# Designing a minibinder for an Arthrobacter universal stress protein

The target is a nucleotide-binding universal stress protein of the UspA family, from Arthrobacter. The sequence used here may represent one domain of it.

Target sequence: MTILVGRSRSREGTAAFTAAVAEARLRGQDLVVFDLDRTVHDEEVVSGSQLDFPTEVEGVSVSYRLPNERSRDAVGDLLDTAEAMDPSLIIIGIRHRSSVGKFLLGSSAQQILLQANAPVLAVKAEYSA

Starting binder, 85 residues: DELDFDLSFEIVVDGKTFILHISPDRVAIEYENKIYFASGPRKRRIAFFLPPDRVIFIFNGDSLSITSENSGPRTIKLSDLIKRQ

A model of the two together, with the target as the first chain:
């Protein structure tokens, strides 16, 4: 059983990744990280550092997936990956900045919620005052 | 830009307050910074792994079943909750 997390370089993306590692540990599952920003491509060629892309985090096996090289639809690629791997859970980050009961979801997050083939856990980044 | 739910209800399980959010096409269960969304026919089981506890919500039609480590199972009719609004 494998968890799929959408990772970005935002505060909510970091919160999602942190929550995904903890959830995978609690469930005894592997973690697949989908790099929505494609920053892995640019920095992997230059950096190559395992600190940025560890294959094991807190006892959890972690692997990475990227959007297709020429794709302009990273979210569609994530959804295709989810369909192919059939994850037990998809984790995404969201911002909770407005009034109670309202969640700030960009078009990407809304598309994932509408089209995902697995339960979606949205993790709120802490932006409270 | 925003996702709004029509109705929200507090559900207390083993001293933990969960918030059930309901809209015509989806439901969500919120606890602290985590929100599980359940839509479509495939996955109607939401599990919160909150050591030492584990709380499981199962949606089946109008029924919401809740099980936990320290409480016996209970079932709630969503229509009953909505009518209380």
């Amino acid at each position: 059983m494998t968890i799929l997390v959408g990772r970005s370089r935002s505060r909510e993306g970091t919160a999602a990744f942190t929550a995904a590692v903890a959830e995978a540990r609690l469930r005894g599952q592997d973690l697949v990280v989908f790099d929505l920003d494609r920053t892995v491509h640019d920095e992997e060629v230059v950096s190559g550092s395992q600190l940025d892309f560890p294959t094991e985090v807190e006892g959890v096996s972690v692997s990475y997936r990227l959007p297709n090289e020429r794709s302009r639809d990273a979210v569609g690629d994530l959804l295709d990956t989810a369909e192919a791997m059939d994850p037990s859970l998809i984790i995404i980050g969201i911002r909770h900045r407005s009034s109670v009961g309202k969640f700030l979801l960009g078009s990407s997050a809304q598309q994932i919620l509408l089209q995902a083939n697995a339960p979606v856990l949205a993790v709120k980044a802490e932006y409270s005052a | 830009d925003e996702l709004d739910f029509d109705l929200s209800f507090e559900i207390v399980v083993d001293g933990k307050t969960f918030i059930l959010h309901i809209s015509p096409d989806r439901v969500a269960i919120e606890y602290e910074n985590k929100i599980y969304f359940a839509s479509g026919p495939r996955k109607r089981r939401i599990a919160f792994f909150l050591p030492p506890d584990r709380v499981i919500f199962i949606f089946n039609g109008d029924s919401l079943s809740i099980t936990s480590e320290n409480s016996g199972p209970r079932t709630i009719k969503l229509s009953d909750l909505i009518k209380r609004q």

The site spans two target strands, K102 to L104 and V120 to K124, with neighbouring loops and helices, including the helix bearing E23, L26 and R27. The starting binder pairs its first strand with the former and its fourth with the latter.

All structures and binding effects here come from computation, not experiment. Each variant mutates the best binder so far, called the working design, and is compared with it.

## E2→I, E30→Y and R42→E

Give me a call on E2→I, E30→Y and R42→E: keep, cut, or indifferent? Cut; predicted binding worsens.

The binder's E30 trades a salt bridge with target K124 for a tyrosine contact with target H96. Binder R42 gives up a salt bridge to target D86 and a hydrogen bond to the target's N117 backbone, while the new I2 only grazes the target. The lost polar links may matter, but the three mutations cannot be separated.

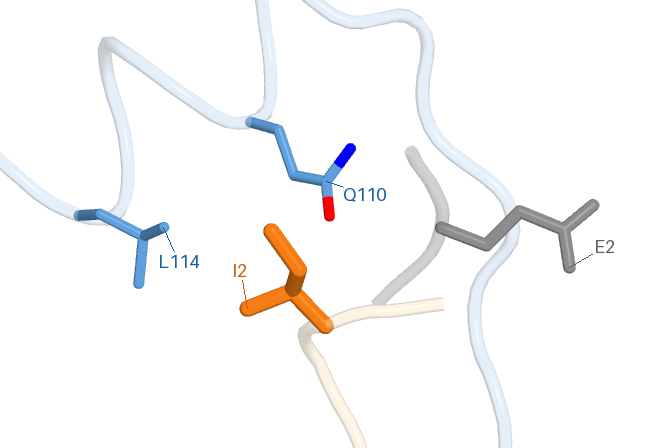
E2→I near target Q110 and L114, with the old binder laid onto the new pose; the old side chain is gray, the new one orange and target residues blue. In every panel, a dashed line is a polar contact in that particular model; the text follows the consensus of the predictions, so the two can differ.

## L3→V, H21→N and F37→L

How would you describe the impact of L3→V, H21→N and F37→L on binding? Negligible, the prediction says.

In the binder's first strand, V3 still lies against target L105. N21 still meets target F103, and L37 keeps target L113 while losing A122. The backbone pairing at binder positions 3 and 37 survives, which may be why smaller side chains are tolerated. The working design stays.

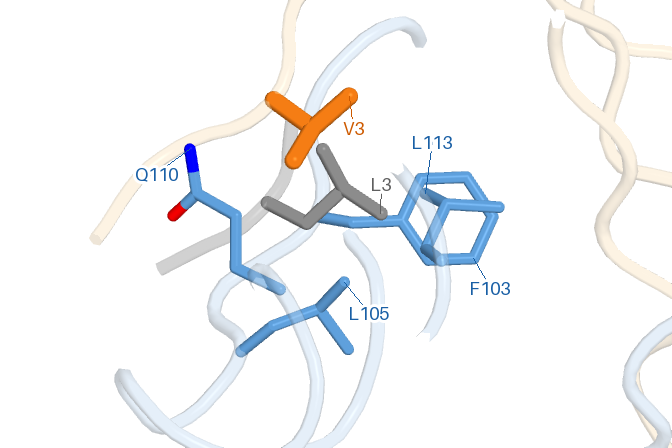
L3→V with target F103, L105, Q110 and L113.

## L3→I, E30→N and F37→W

Does the version with L3→I, E30→N and F37→W bind better than the working design? No, they are predicted to be on par.

The binder's W37 reaches target F103, L105 and L113, and I3 adds target Q110, while N30 drops the salt bridge to target K124. Gains may offset losses, or neither may matter much. Nothing is carried forward.

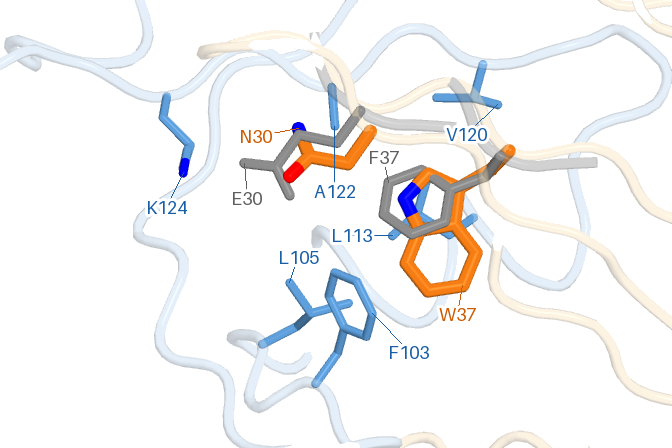
F37→W and E30→N with target F103, L105, L113, V120, A122 and K124.

## I35→V and F49→Y

Keep, cut, or indifferent on I35→V and F49→Y? Keep; computed binding improves, and both enter the working design.

In the binder's fourth strand, V35 touches target F103 and K124 just as isoleucine did. In the fifth, Y49 retains target L26 and R27. The new contacts lie elsewhere: binder F5 meets target G101, and binder F37 meets target F103. Perhaps the smaller valine lets its neighbours settle closer, though neither mutation is tested alone.

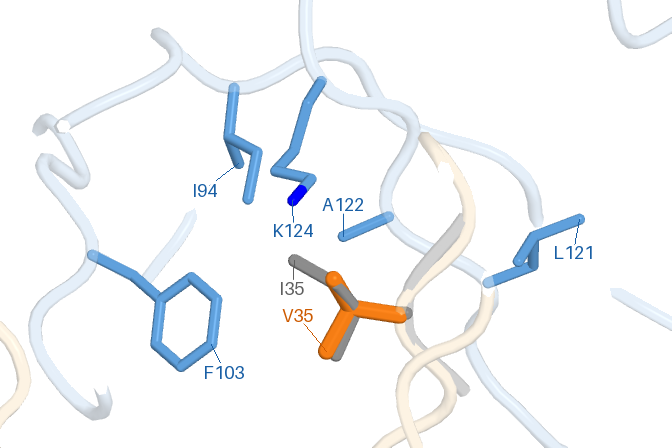
I35→V with target I94, F103, L121, A122 and K124.

## S8→V, K34→L and Q85→N

What impact do S8→V, K34→L and Q85→N have? A strongly negative one, by prediction, so all are dropped.

The binder's L34 exchanges a salt bridge with target E23 for contact with target V123. Position 8 lies only loosely beside target G101 before and after, though valine lacks serine's hydrogen-bonding hydroxyl. The binder's last residue makes no lasting contact either way, and its F5 loses target G101. These changes do not clearly explain so large a fall.

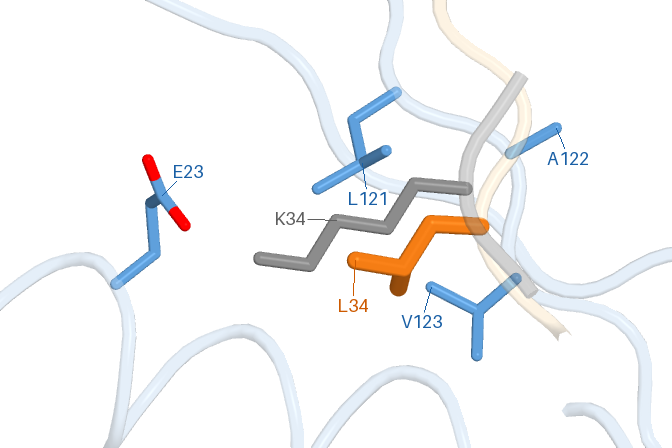
K34→L with target E23, L121, A122 and V123.

## E2→S, F5→M and E30→P

Is the binder with E2→S, F5→M and E30→P the better one? No, it is predicted to be far poorer and is set aside.

In the working design, binder E2 and E30 now form salt bridges with target R97 and K124, and both disappear. Binder F5 pairs with the target's G101 backbone and rests against target F103, whereas M5 holds neither. Proline also lacks a backbone NH, so it may disturb the binder's third strand.

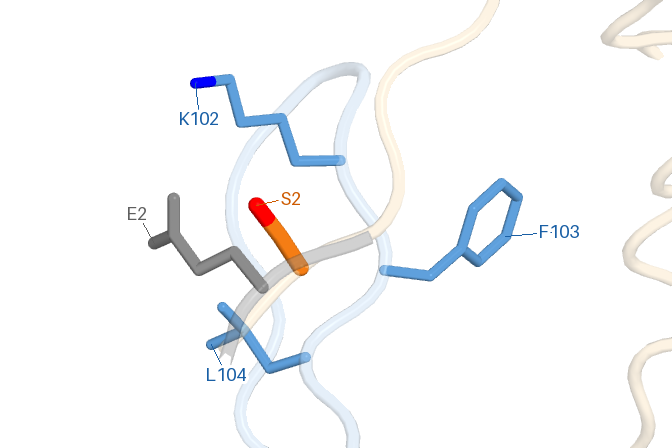
E2→S near target K102, F103 and L104, with the old binder laid onto the new pose.

## E2→T, K34→L and Y36→L

What is your call on E2→T, K34→L and Y36→L? Keep; predicted binding improves, and all three are adopted.

The binder's L34 lies against target L121, V123 and Y127, and L36 also covers L121. Its N33 gains a hydrogen bond to the target's E126 backbone. The variant wins despite losing salt bridges to target R97 and E23 and the tyrosine's hydrogen bond to target R27. Leucines plausibly suit this greasy face of the strand. K34→L also appeared in a losing variant, so its companions evidently matter.

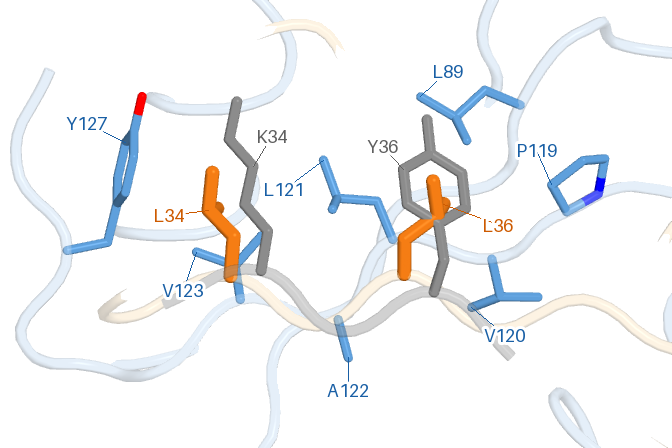
Y36→L and K34→L with target L89, P119, V120, L121, A122, V123 and Y127.

## D4→E, S8→V and R42→P

How would you describe the effect of D4→E, S8→V and R42→P? Negative, according to the model, and they are discarded.

The binder's E4 touches target K102 as aspartate did. However, binder S8 now donates a hydrogen bond to the target's G101 backbone, which valine cannot replace. Proline at binder position 42 abandons the arginine's hold on the target loop from N117 to P119. Either loss could contribute.

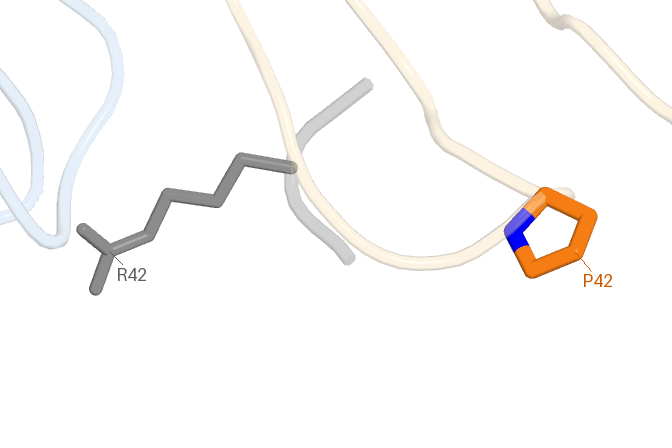
R42→P, with the old binder laid onto the new pose and no target residue near enough to draw.

## D1→E and L3→F

Do D1→E and L3→F give a better binder than the working design? No, a poorer one by prediction, so neither stays.

The binder's E1 preserves the backbone bond to target L105. Its F3 keeps target L105 and L113 and adds L114, while binder A28 loses target F103. The ring may be too bulky here, but the contacts alone do not settle it.

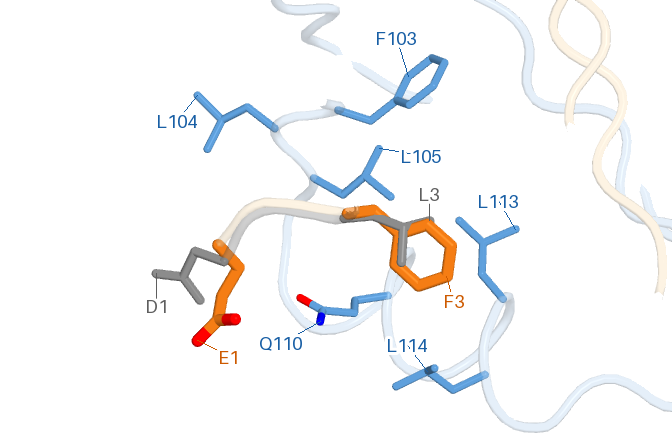
L3→F and D1→E with target F103, L104, L105, Q110, L113 and L114.

## R42→P and F48→Y

Keep, cut, or indifferent on R42→P and F48→Y? Cut; modelled binding worsens.

Binder position 48 has no stable target contact with either ring. P42 again forfeits the hydrogen bond to target N117 and the contacts along that loop. Losing the long arginine is the likelier cause, which fits every variant that replaces it.

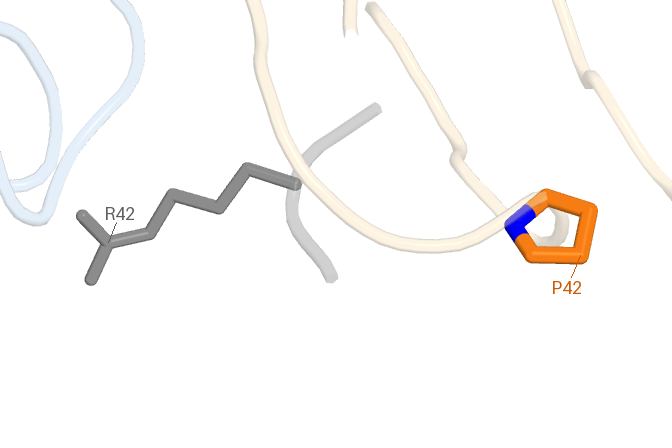
R42→P, with the old binder overlaid on the new pose and no target residue close enough to show.

## A38→V and R84→L

What do A38→V and R84→L do to binding? The predicted effect is positive, and both join the working design.

In the binder's fourth strand, valine reaches target P119, where alanine made no lasting contact. That extends the nonpolar surface along the paired strands and may explain the gain. L84, in the binder's helix, stays off the interface as the arginine did, though an indirect contribution remains possible.

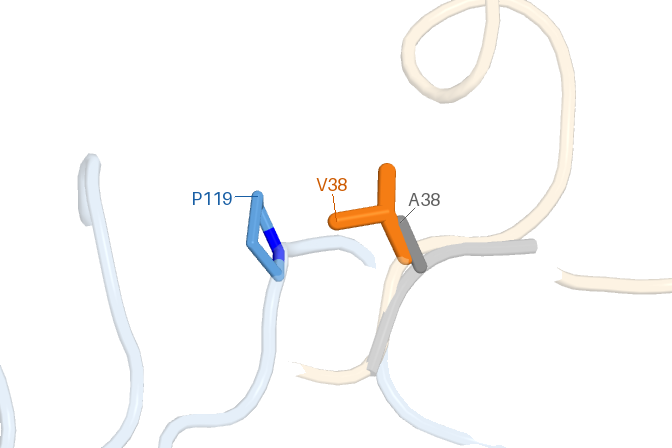
A38→V with target P119.

## F5→M and F37→Y

Is the F5→M and F37→Y version the better binder? No, it is predicted to be far poorer and is rejected.

The model cannot place this variant reliably, so its contacts are unknown. Previously both binder phenylalanines touched target F103, and F37 also met target L113 and A122. Position 37 has tolerated leucine and tryptophan, but tyrosine's hydroxyl may sit badly in these nonpolar surroundings. F5→M, shared with an earlier loser, is also suspect.

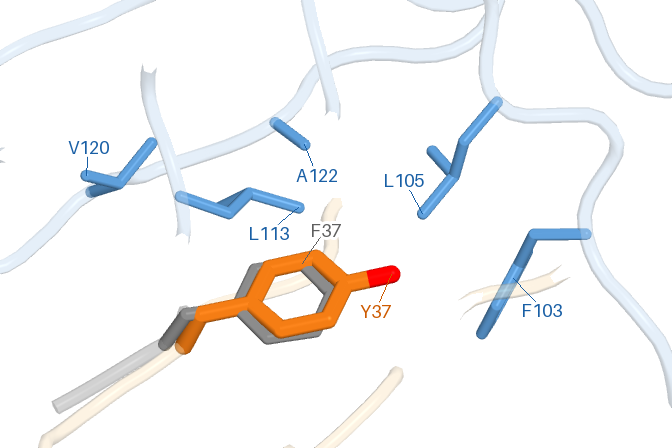
F37→Y with target F103, L105, L113, V120 and A122.

## E30→K and V35→R

Your call on E30→K and V35→R? Cut; predicted binding worsens sharply.

Again no trustworthy complex emerges. Binder E30 had bonded to target S98 and K124, and binder V35 had rested on target F103. Lysine would plausibly repel K124, while arginine would force a long, charged side chain into a hydrophobic space.

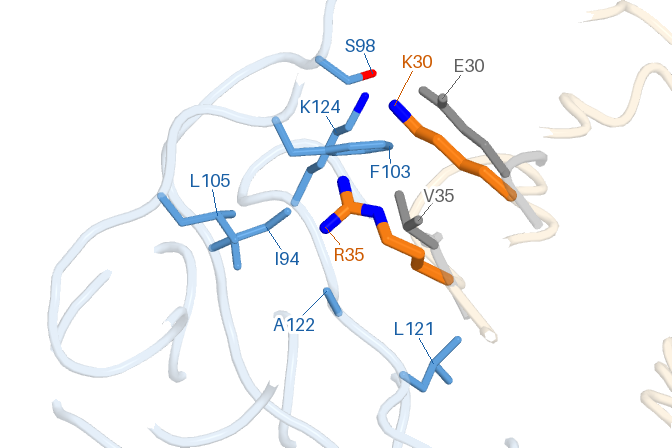
V35→R and E30→K near target I94, S98, F103, L105, L121, A122 and K124, with the variant laid onto the earlier design's pose.

## T2→H and H21→I

How would you rate the impact of T2→H and H21→I? Strongly negative in the computation, so the working design stands.

The binder's T2 touched target L104, and its H21, in the second strand, touched target F103. Neither replacement maintains a contact. Binder L3 and F5 also lose their backbone bonds to target F103 and G101, suggesting that the first strand comes unzipped.

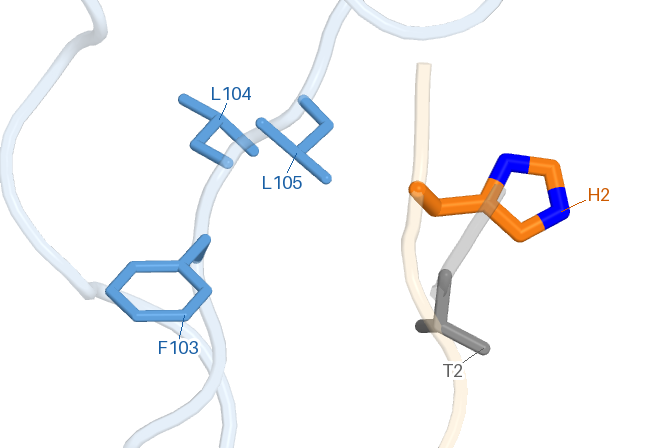
T2→H with target F103, L104 and L105.

## F5→M, E30→D and N33→D

Does the binder with F5→M, E30→D and N33→D beat the working design? No, it is predicted to be far poorer and is not kept.

This time binder M5 retains the phenylalanine's contacts. The shorter D30 leaves target S98 and K124 for a salt bridge with target R97. In the binder's loop, D33 gains a salt bridge to target K124 but loses the side-chain bond to the target's E126 backbone and sits near that residue's negative charge. Repulsion may contribute, as may methionine's lack of a flat ring.

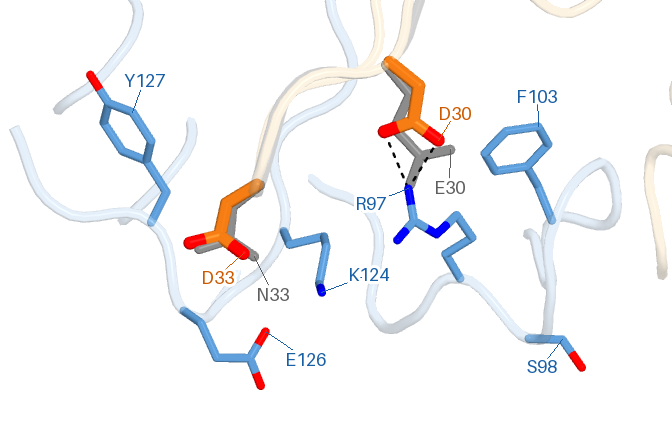
N33→D and E30→D with target R97, S98, F103, K124, E126 and Y127.

## L7→N, H21→S and R26→L

Keep, cut, or indifferent on L7→N, H21→S and R26→L? Cut; computed binding falls steeply.

The binder's L26 fits against target L113 and L114, which arginine only brushed. But S21 leaves target F103, and binder N33 loses target E126 and Y127. Binder position 7 has no lasting target contact either way, so asparagine there might instead weaken the binder's own fold.

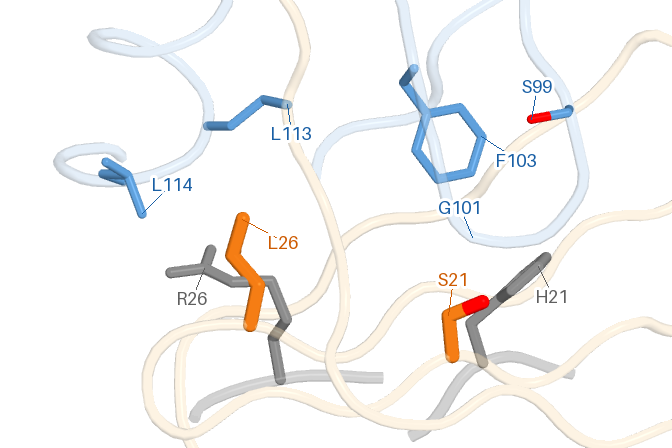
R26→L and H21→S with target S99, G101, F103, L113 and L114.

## The resulting design

The best design carries E2→T, K34→L, I35→V, Y36→L, A38→V, F49→Y and R84→L. It is predicted to bind far better than the starting binder, with a confidently modelled interface.

Final sequence: DTLDFDLSFEIVVDGKTFILHISPDRVAIEYENLVLFVSGPRKRRIAFYLPPDRVIFIFNGDSLSITSENSGPRTIKLSDLIKLQ

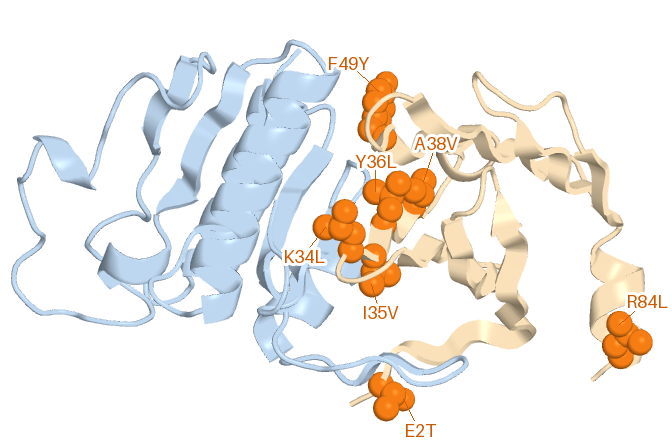
The whole final complex, with the target pale blue, the binder pale orange and side chains that differ from the start as orange spheres.

## What this target wants

The predictions favor two stretches of backbone pairing: binder positions 1, 3 and 5 with target L105, F103 and G101, and binder positions 33, 35 and 37 with target K124, A122 and V120.

Around target F103, L105 and L113, they favor hydrophobic binder side chains: an aliphatic residue at 3, phenylalanine at 5, valine at 35, and phenylalanine, leucine or tryptophan at 37. Histidine or asparagine at binder position 21 keeps contact with F103. Binder leucines at 34 and 36 and valine at 38 suit the target's P119, L121 and V123, while binder Y49 and P51 cover target R27 and L26.

At the edges, the favored binder residues are polar: T2 beside target L104, S8 bonding to target G101, E30 facing target K124, a neutral N33 beside target E126, and R42 reaching target N117.

The predictions discourage methionine at binder position 5, positive charge at 30 and 35, negative charge at 33, and replacing S8 or R42. Because these mutations all came in combination, each warning is an inference.